# Side-chain swaps in an antibody Fv modelled against a BrnT family toxin

The binder, an antibody Fv, covered a strand and its adjoining loops on a BrnT family toxin from the Rhizobium/Agrobacterium group, along with the toxin's C-terminal end. This surface mixed exposed aromatic rings with acidic side chains. All structures and binding effects described here were predicted by computation, and none was measured.

Target sequence: MKITFDETKRAKTLRERQLDMAHLTIDFFEHATVFEARDDRFMAIGEFDGLAVTVIFKFLGTEAISVISFRRASRKERTWI

Starting design: VH: EVQLVESGGGLVQPGGSLRLSCAASGLIFSEYSMRWVRQAPGKGLEWVSLITSGGSALYADSVKGRFIISRHNSKNILYLQMNSLRAEDTAVYFCARFDIETMKHVWGQGTAVTVSA VL: DIQLTQSPSFLSASVGDRVTITCRASQGIKIPLAWYQQKPGRAPKLLIYAADTLQSGVPSRFSGSGSGTVFTLTISSLQPEDFATYYCQQYSRIPITFGQGTKLEIK

Co-folded model of the target and the binder:
Amino acid sequence: MKITFDETKRAKTLRERQLDMAHLTIDFFEHATVFEARDDRFMAIGEFDGLAVTVIFKFLGTEAISVISFRRASRKERTWI
Amino acid sequence: EVQLVESGGGLVQPGGSLRLSCAASGLIFSEYSMRWVRQAPGKGLEWVSLITSGGSALYADSVKGRFIISRHNSKNILYLQMNSLRAEDTAVYFCARFDIETMKHVWGQGTAVTVSA
Amino acid sequence: DIQLTQSPSFLSASVGDRVTITCRASQGIKIPLAWYQQKPGRAPKLLIYAADTLQSGVPSRFSGSGSGTVFTLTISSLQPEDFATYYCQQYSRIPITFGQGTKLEIK
């Protein structure tokens, strides 16, 4: 499985939230709680660098995912991990 | 209040096709992902497929390439088109809706499919 | 995929007994784990969700516990209506998966 993202979004997320999409790994997704989100998106909630985080993503065929959003988990989302 | 009612099950020969329907009420259907789960006679529960609210689909390996999940949001209907049916597809088929806010699934009562020569 | 293995697969017990059913996951799960009761010819009935939360209308003799890879369903004092098959289900990862079931029979 390959992890992809938009470089402009990566730069903005790193600047504004101090979270770098390029540091997400397959291990994160394998240990995260994963639910369906709205539209064609999915939500992964897990621990990243000691923080509870939420990653919004979608599948690109069978071999890759596209990370759309990377943020701190909400209070409710933290109860799922 | 949420109700899911499956229909379209029946007897079909191997290699045949059948389309299942799941009518949903008591919810804003277009907002939810939906799932199909089946149970062969005397066996446990097996996930078959899901469809997101936006129409993206995932399938169990056992049905990939043969089954097609779809939805008609304005009619509140979930479908499962089953092609190239095999004896192993004999089961009661349930539709289910997961709600992230309540952390629960709601289940229909099921529709029976028998694949037999 | 996360495999769930229930033990025991068959359990024979008497009314009034305390029974415990175990669900082991092939990978760690946090909270999204449910327990269902199913009687022949019926849809699964939700008993416990989020590992330990009792569904509305389910008797308090049912309880769930556990985290990580091991989860348990306990019936503190078995009643005649509790003879059924019990399934655990994880919904922490996609695809959702189920245990193979535990059939609870009258001794």

Residues were numbered sequentially along each chain, without an antibody numbering scheme. Each mutant was made from, and compared with, the baseline, meaning the best design up to that point.

## Heavy-chain loops along target Phe35 to Phe42

Heavy-chain Thr52→Ser altered a CDR-H2 residue that hydrogen-bonded to the backbone of target Asp39 and rested against target Phe42. Next to the baseline, this mutant was predicted to bind worse. It gave no reliable pose. Serine keeps the hydroxyl but lacks the methyl group, so threonine's shape probably mattered as well as its polarity.

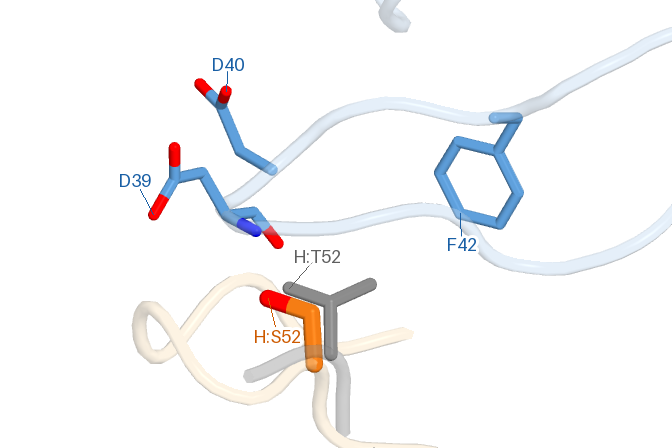
Heavy-chain Thr52→Ser is overlaid on the baseline pose near target Asp39, Asp40 and Phe42, with the old side chain gray, the new one orange and target residues blue. Each close-up shows one of several predicted models, with close polar atoms joined by dashes; the discussion ignores those that don't recur across predictions.

Heavy-chain Phe98→Tyr added a hydroxyl to a CDR-H3 ring that lay against target Phe35. In the model, the swap appeared to impair binding severely. The complex could not be placed with confidence, perhaps because the hydroxyl found neither room nor a polar partner.

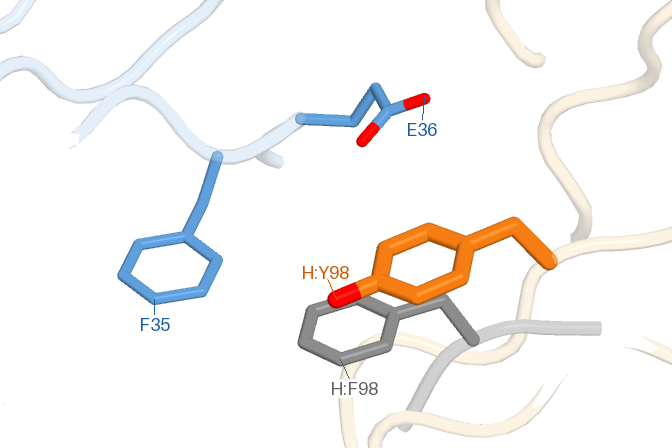
Heavy-chain Phe98→Tyr is shown with target Phe35 and Glu36.

Heavy-chain Arg35→Ile replaced the residue at the end of CDR-H1 that formed a salt bridge with target Glu36. Its computed effect on binding was strongly unfavorable. No dependable pose emerged, and a short hydrocarbon side chain would likely have left the glutamate's charge uncompensated.

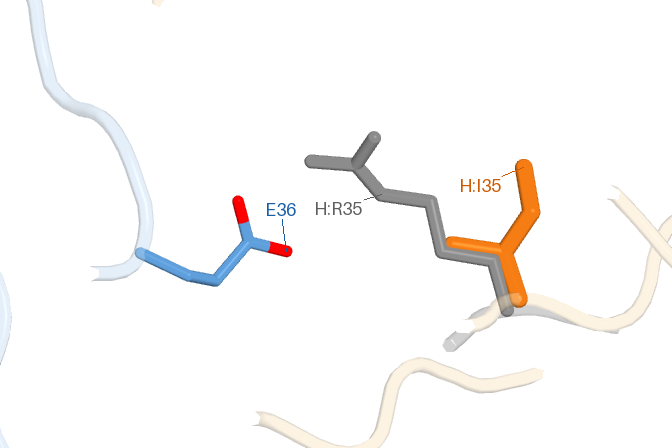
Heavy-chain Arg35→Ile is overlaid on the baseline pose beside target Glu36.

Heavy-chain Thr52→Lys + Ile100→Leu changed both the threonine near target Asp39 and Phe42 and a CDR-H3 isoleucine that touched target Phe35 and Trp80. Predicted binding of this mutant was greatly diminished. Its pose was uncertain. Lysine may have been too long for a site that suited threonine, but this pairing could not separate the effects of the two swaps.

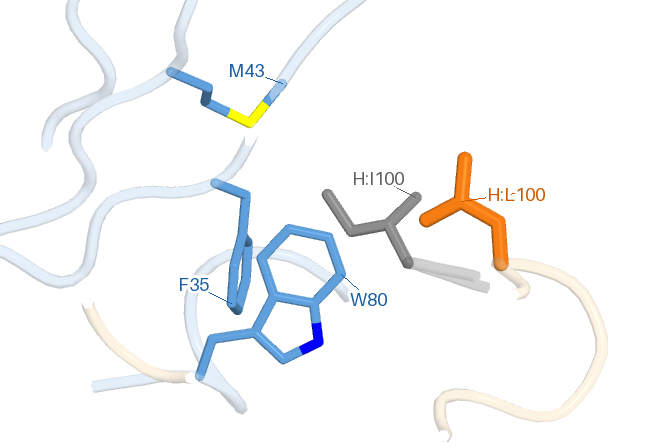
Heavy-chain Ile100→Leu is overlaid on the baseline pose among target Phe35, Met43 and Trp80.

Heavy-chain Gly54→Tyr put a large ring on a CDR-H2 residue whose backbone hydrogen-bonded to that of target Asp39. With this swap, the Fv was predicted to bind less tightly. Its placement was unresolved. Glycine permits backbone angles that other residues resist, so tyrosine may have distorted the loop or crowded the target.

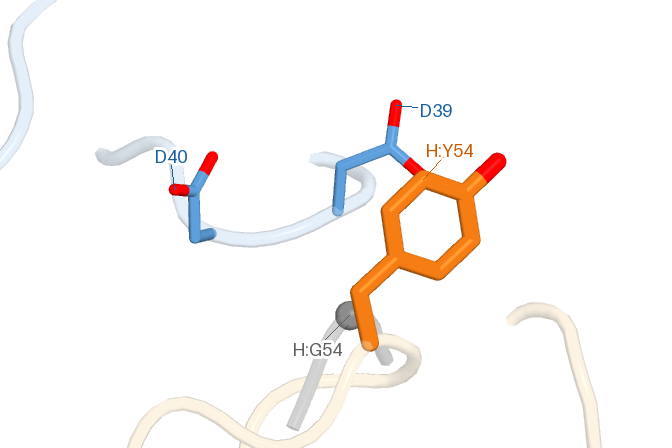
Heavy-chain Gly54→Tyr is overlaid on the baseline pose next to target Asp39 and Asp40.

## The hydrophobic side chains of the target sheet

Heavy-chain Ser56→Ile + Leu58→Phe changed two CDR-H2 residues: the serine had touched target Asp40, and the leucine target Phe42 and Phe59. The pair left the Fv a stronger predicted binder and became the baseline. The pose shifted, bringing heavy-chain Ile56 against target Phe59 and Gly61, and heavy-chain Phe58 against target Phe59 and Thr62.

Heavy-chain Thr52 and Ser53 lost their hydrogen bonds to the backbone of target Asp39, while Ser53 and Gly54 gained bonds to target Asp40. Heavy-chain Glu101 formed a salt bridge with target Arg38, and heavy-chain Leu50 lost contact with target Glu36. Fuller nonpolar coverage of target Phe59 was a plausible cause of the gain, though neither swap could be credited alone.

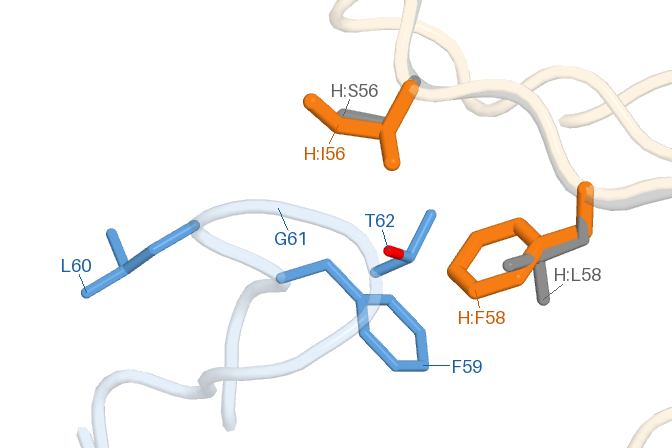
Heavy-chain Ser56→Ile + Leu58→Phe is shown with target Phe59, Leu60, Gly61 and Thr62, with the old binder overlaid on the new pose.

Light-chain Ile94→Leu reshaped a CDR-L3 side chain that now met target Val34, Phe42 and Phe59. Against the baseline, this mutant was predicted to bind far better, and it was carried forward. The leucine touched only target Val34 and Phe42, and the salt bridge from heavy-chain Glu101 to target Arg38 disappeared. These contacts did not explain the gain, although moving the branch point away from the backbone may have eased the fit.

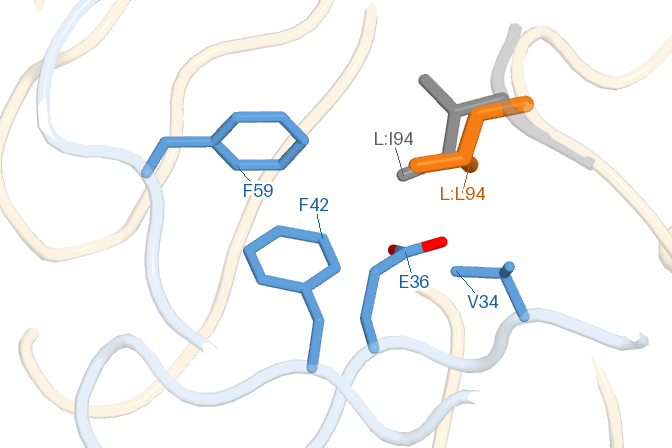
Light-chain Ile94→Leu is shown with target Val34, Glu36, Phe42 and Phe59.

Heavy-chain Ile100→Leu was next tested alone, with the isoleucine now lying against target Phe35 and Ala37. As modelled, it appeared to weaken binding sharply. No credible pose was found. The two residues are isomers, so this site probably depended on isoleucine's branching. The same swap could also have contributed to the earlier double mutant's decline.

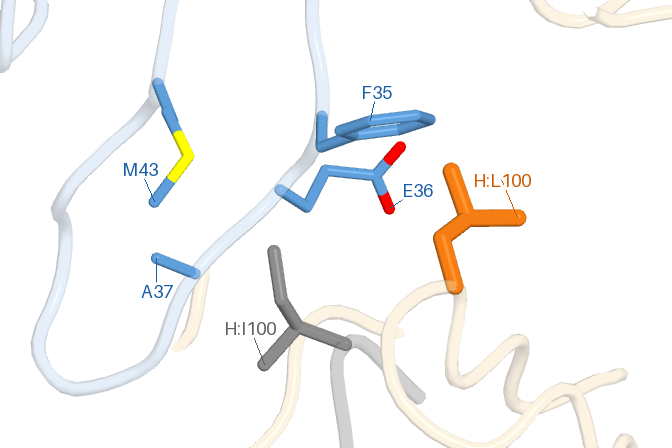
Heavy-chain Ile100→Leu is overlaid on the baseline pose near target Phe35, Glu36, Ala37 and Met43.

## CDR-L3 and the flanking heavy-chain contacts

Light-chain Arg93→Lys exchanged a CDR-L3 residue that hydrogen-bonded to the backbone of target His31 and Ala32 and leaned on His31. The predicted effect was roughly neutral, and the baseline kept arginine. Lysine preserved the hydrogen bonds but lost the packing, and a salt bridge between heavy-chain Glu31 and target Arg38 was also lost. A long, positively charged donor seemed sufficient for these backbone carbonyls.

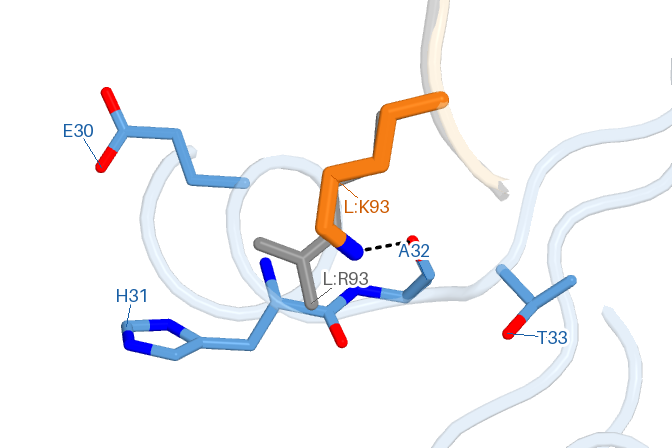
Light-chain Arg93→Lys is shown with target Glu30, His31, Ala32 and Thr33.

Heavy-chain Tyr32→His + Ile56→Ser replaced a CDR-H1 tyrosine that packed against and hydrogen-bonded to target Arg38, and restored the original serine beside target Phe59 and Gly61. Computed binding fell steeply. The mutant had no well-defined pose. Both swaps shrank a contacting side chain, and either or both could have been responsible.

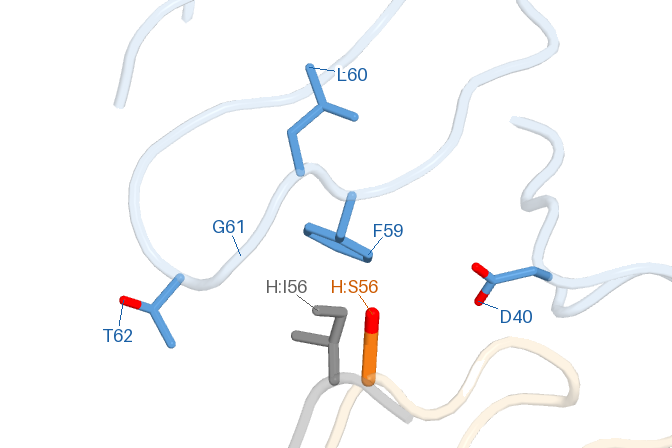
Heavy-chain Ile56→Ser is shown with target Asp40, Phe59, Gly61 and Thr62.

Light-chain Ser92→Val altered a CDR-L3 residue that hydrogen-bonded to target Thr33 and paired backbone to backbone with target Val34. With valine, the Fv was expected to bind much less tightly. The pose was unreliable. Valine has no hydroxyl to offer the threonine, and its branching may have disturbed the backbone pairing.

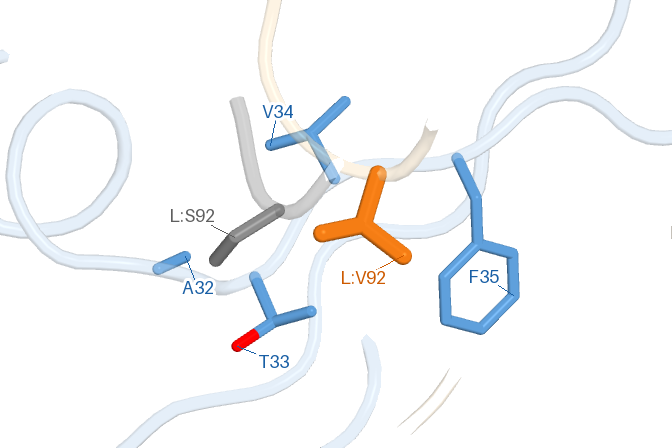
Light-chain Ser92→Val is shown with target Ala32, Thr33, Val34 and Phe35.

Light-chain Ser92→Tyr placed a hydroxyl-bearing ring at the same contact with target Thr33 and Val34. It left the Fv a far weaker predicted binder. No convincing complex formed in the model. Tyrosine holds its hydroxyl much farther from the backbone, so it probably could not stand in for serine.

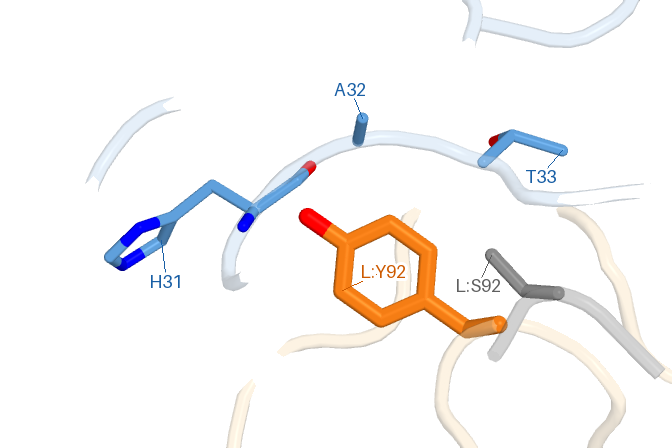
Light-chain Ser92→Tyr is overlaid on the baseline pose near target His31, Ala32 and Thr33.

Heavy-chain Phe58→Asn substituted a small amide for the ring that covered target Phe59 and Thr62. Compared with the baseline, the mutant was predicted to bind far worse. Its position on the target was uncertain. Both leucine and phenylalanine had packed here, which suggested a need for nonpolar bulk.

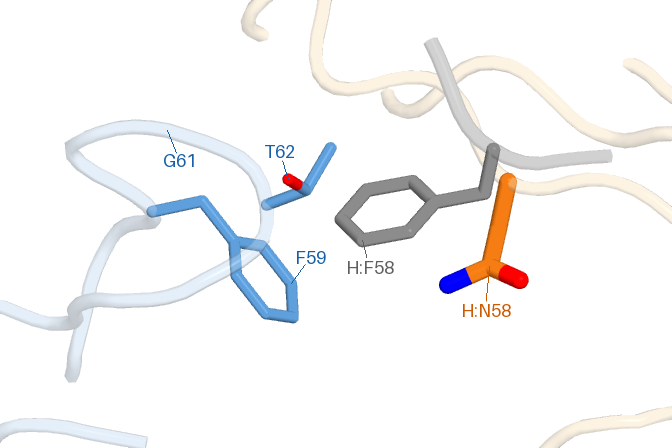
Heavy-chain Phe58→Asn is overlaid on the baseline pose beside target Phe59, Gly61 and Thr62.

Light-chain Ser92→Leu returned to the serine facing target Thr33 and Val34. In the prediction, it appeared to impair binding heavily. Again no trustworthy pose resulted. Valine, tyrosine and leucine are all larger than serine and lack a hydroxyl near the backbone, so crowding, a lost hydrogen bond or both could account for all three.

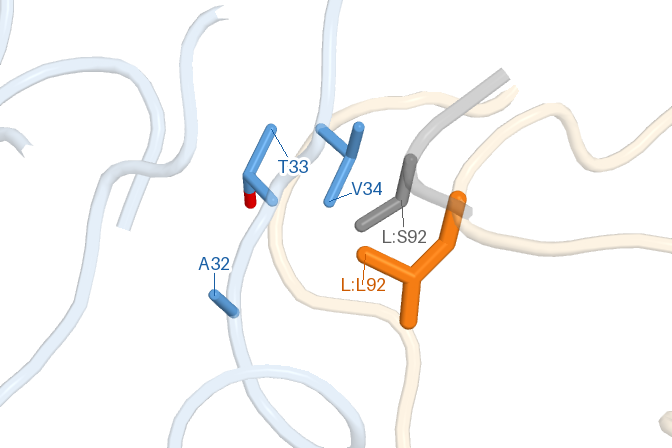
Light-chain Ser92→Leu is overlaid on the baseline pose with target Ala32, Thr33 and Val34.

## CDR-L1 at the target's C terminus

Light-chain Lys30→Ala shortened a side chain that lay against target Trp80 and Ile81. The computed effect on binding was favorable, and the swap was kept. Alanine retained contact with target Ile81 only, while heavy-chain Ile100 gained contact with target Met43. The lysine had made no salt bridge, so removing a flexible, charged chain from these nonpolar residues may have let the Fv settle more closely.

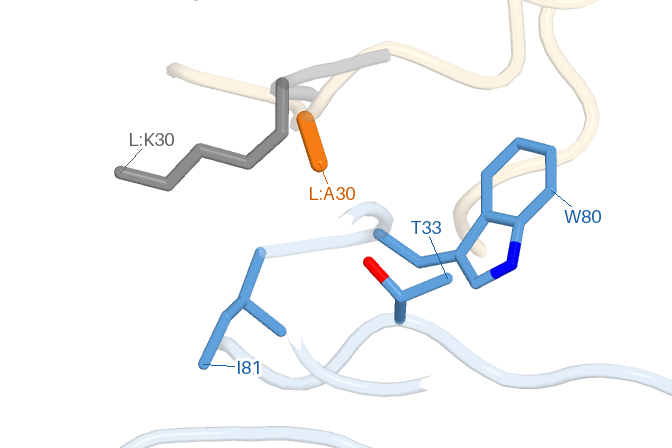
Light-chain Lys30→Ala is shown with target Thr33, Trp80 and Ile81.

## The final complex

The best design overall carried heavy-chain Ser56→Ile + Leu58→Phe and light-chain Ile94→Leu + Lys30→Ala. It was predicted to bind far better than the starting design, and its interface was modelled with confidence.

Final design: VH: EVQLVESGGGLVQPGGSLRLSCAASGLIFSEYSMRWVRQAPGKGLEWVSLITSGGIAFYADSVKGRFIISRHNSKNILYLQMNSLRAEDTAVYFCARFDIETMKHVWGQGTAVTVSA VL: DIQLTQSPSFLSASVGDRVTITCRASQGIAIPLAWYQQKPGRAPKLLIYAADTLQSGVPSRFSGSGSGTVFTLTISSLQPEDFATYYCQQYSRLPITFGQGTKLEIK

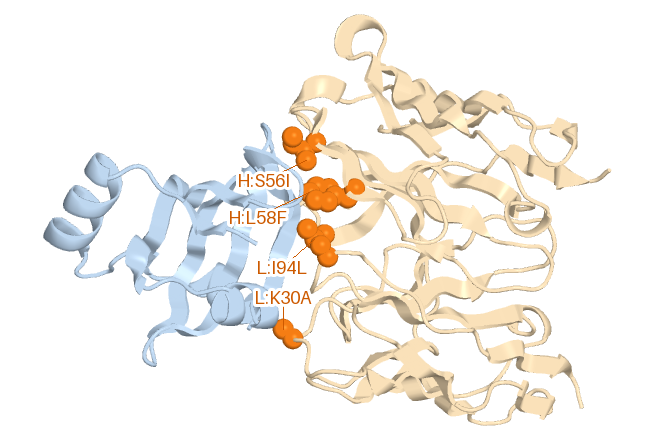
The whole final complex is shown with the target pale blue, the binder pale orange and the side chains that differ from the start as orange spheres.

## What the target wanted from a binder

The predictions favored closely fitted nonpolar side chains over the target's exposed rings. Target Phe35 was best served by heavy-chain Phe98 and Ile100, target Val34 and Phe42 by light-chain Leu94, and target Phe59 by the heavy-chain pair Ile56 and Phe58. Beside target Ile81, alanine was preferred to lysine at light-chain position 30.

The favored polar partners were heavy-chain Arg35 for target Glu36, light-chain Ser92 for target Thr33 and Val34, and arginine or lysine at light-chain position 93 for the backbone around target His31. Heavy-chain Thr52 and Gly54 suited the loop at target Asp39 and Asp40. Heavy-chain Glu31, Tyr32 and Glu101 surrounded target Arg38 in the final model, but none was tested alone.

The predictions argued against enlarging light-chain Ser92 or heavy-chain Gly54, removing the charge opposite target Glu36, and making heavy-chain positions 58 or 98 more polar. They also warned against assuming that similar residues were interchangeable: isoleucine to leucine gave a large computed gain at light-chain position 94 and a large loss at heavy-chain position 100.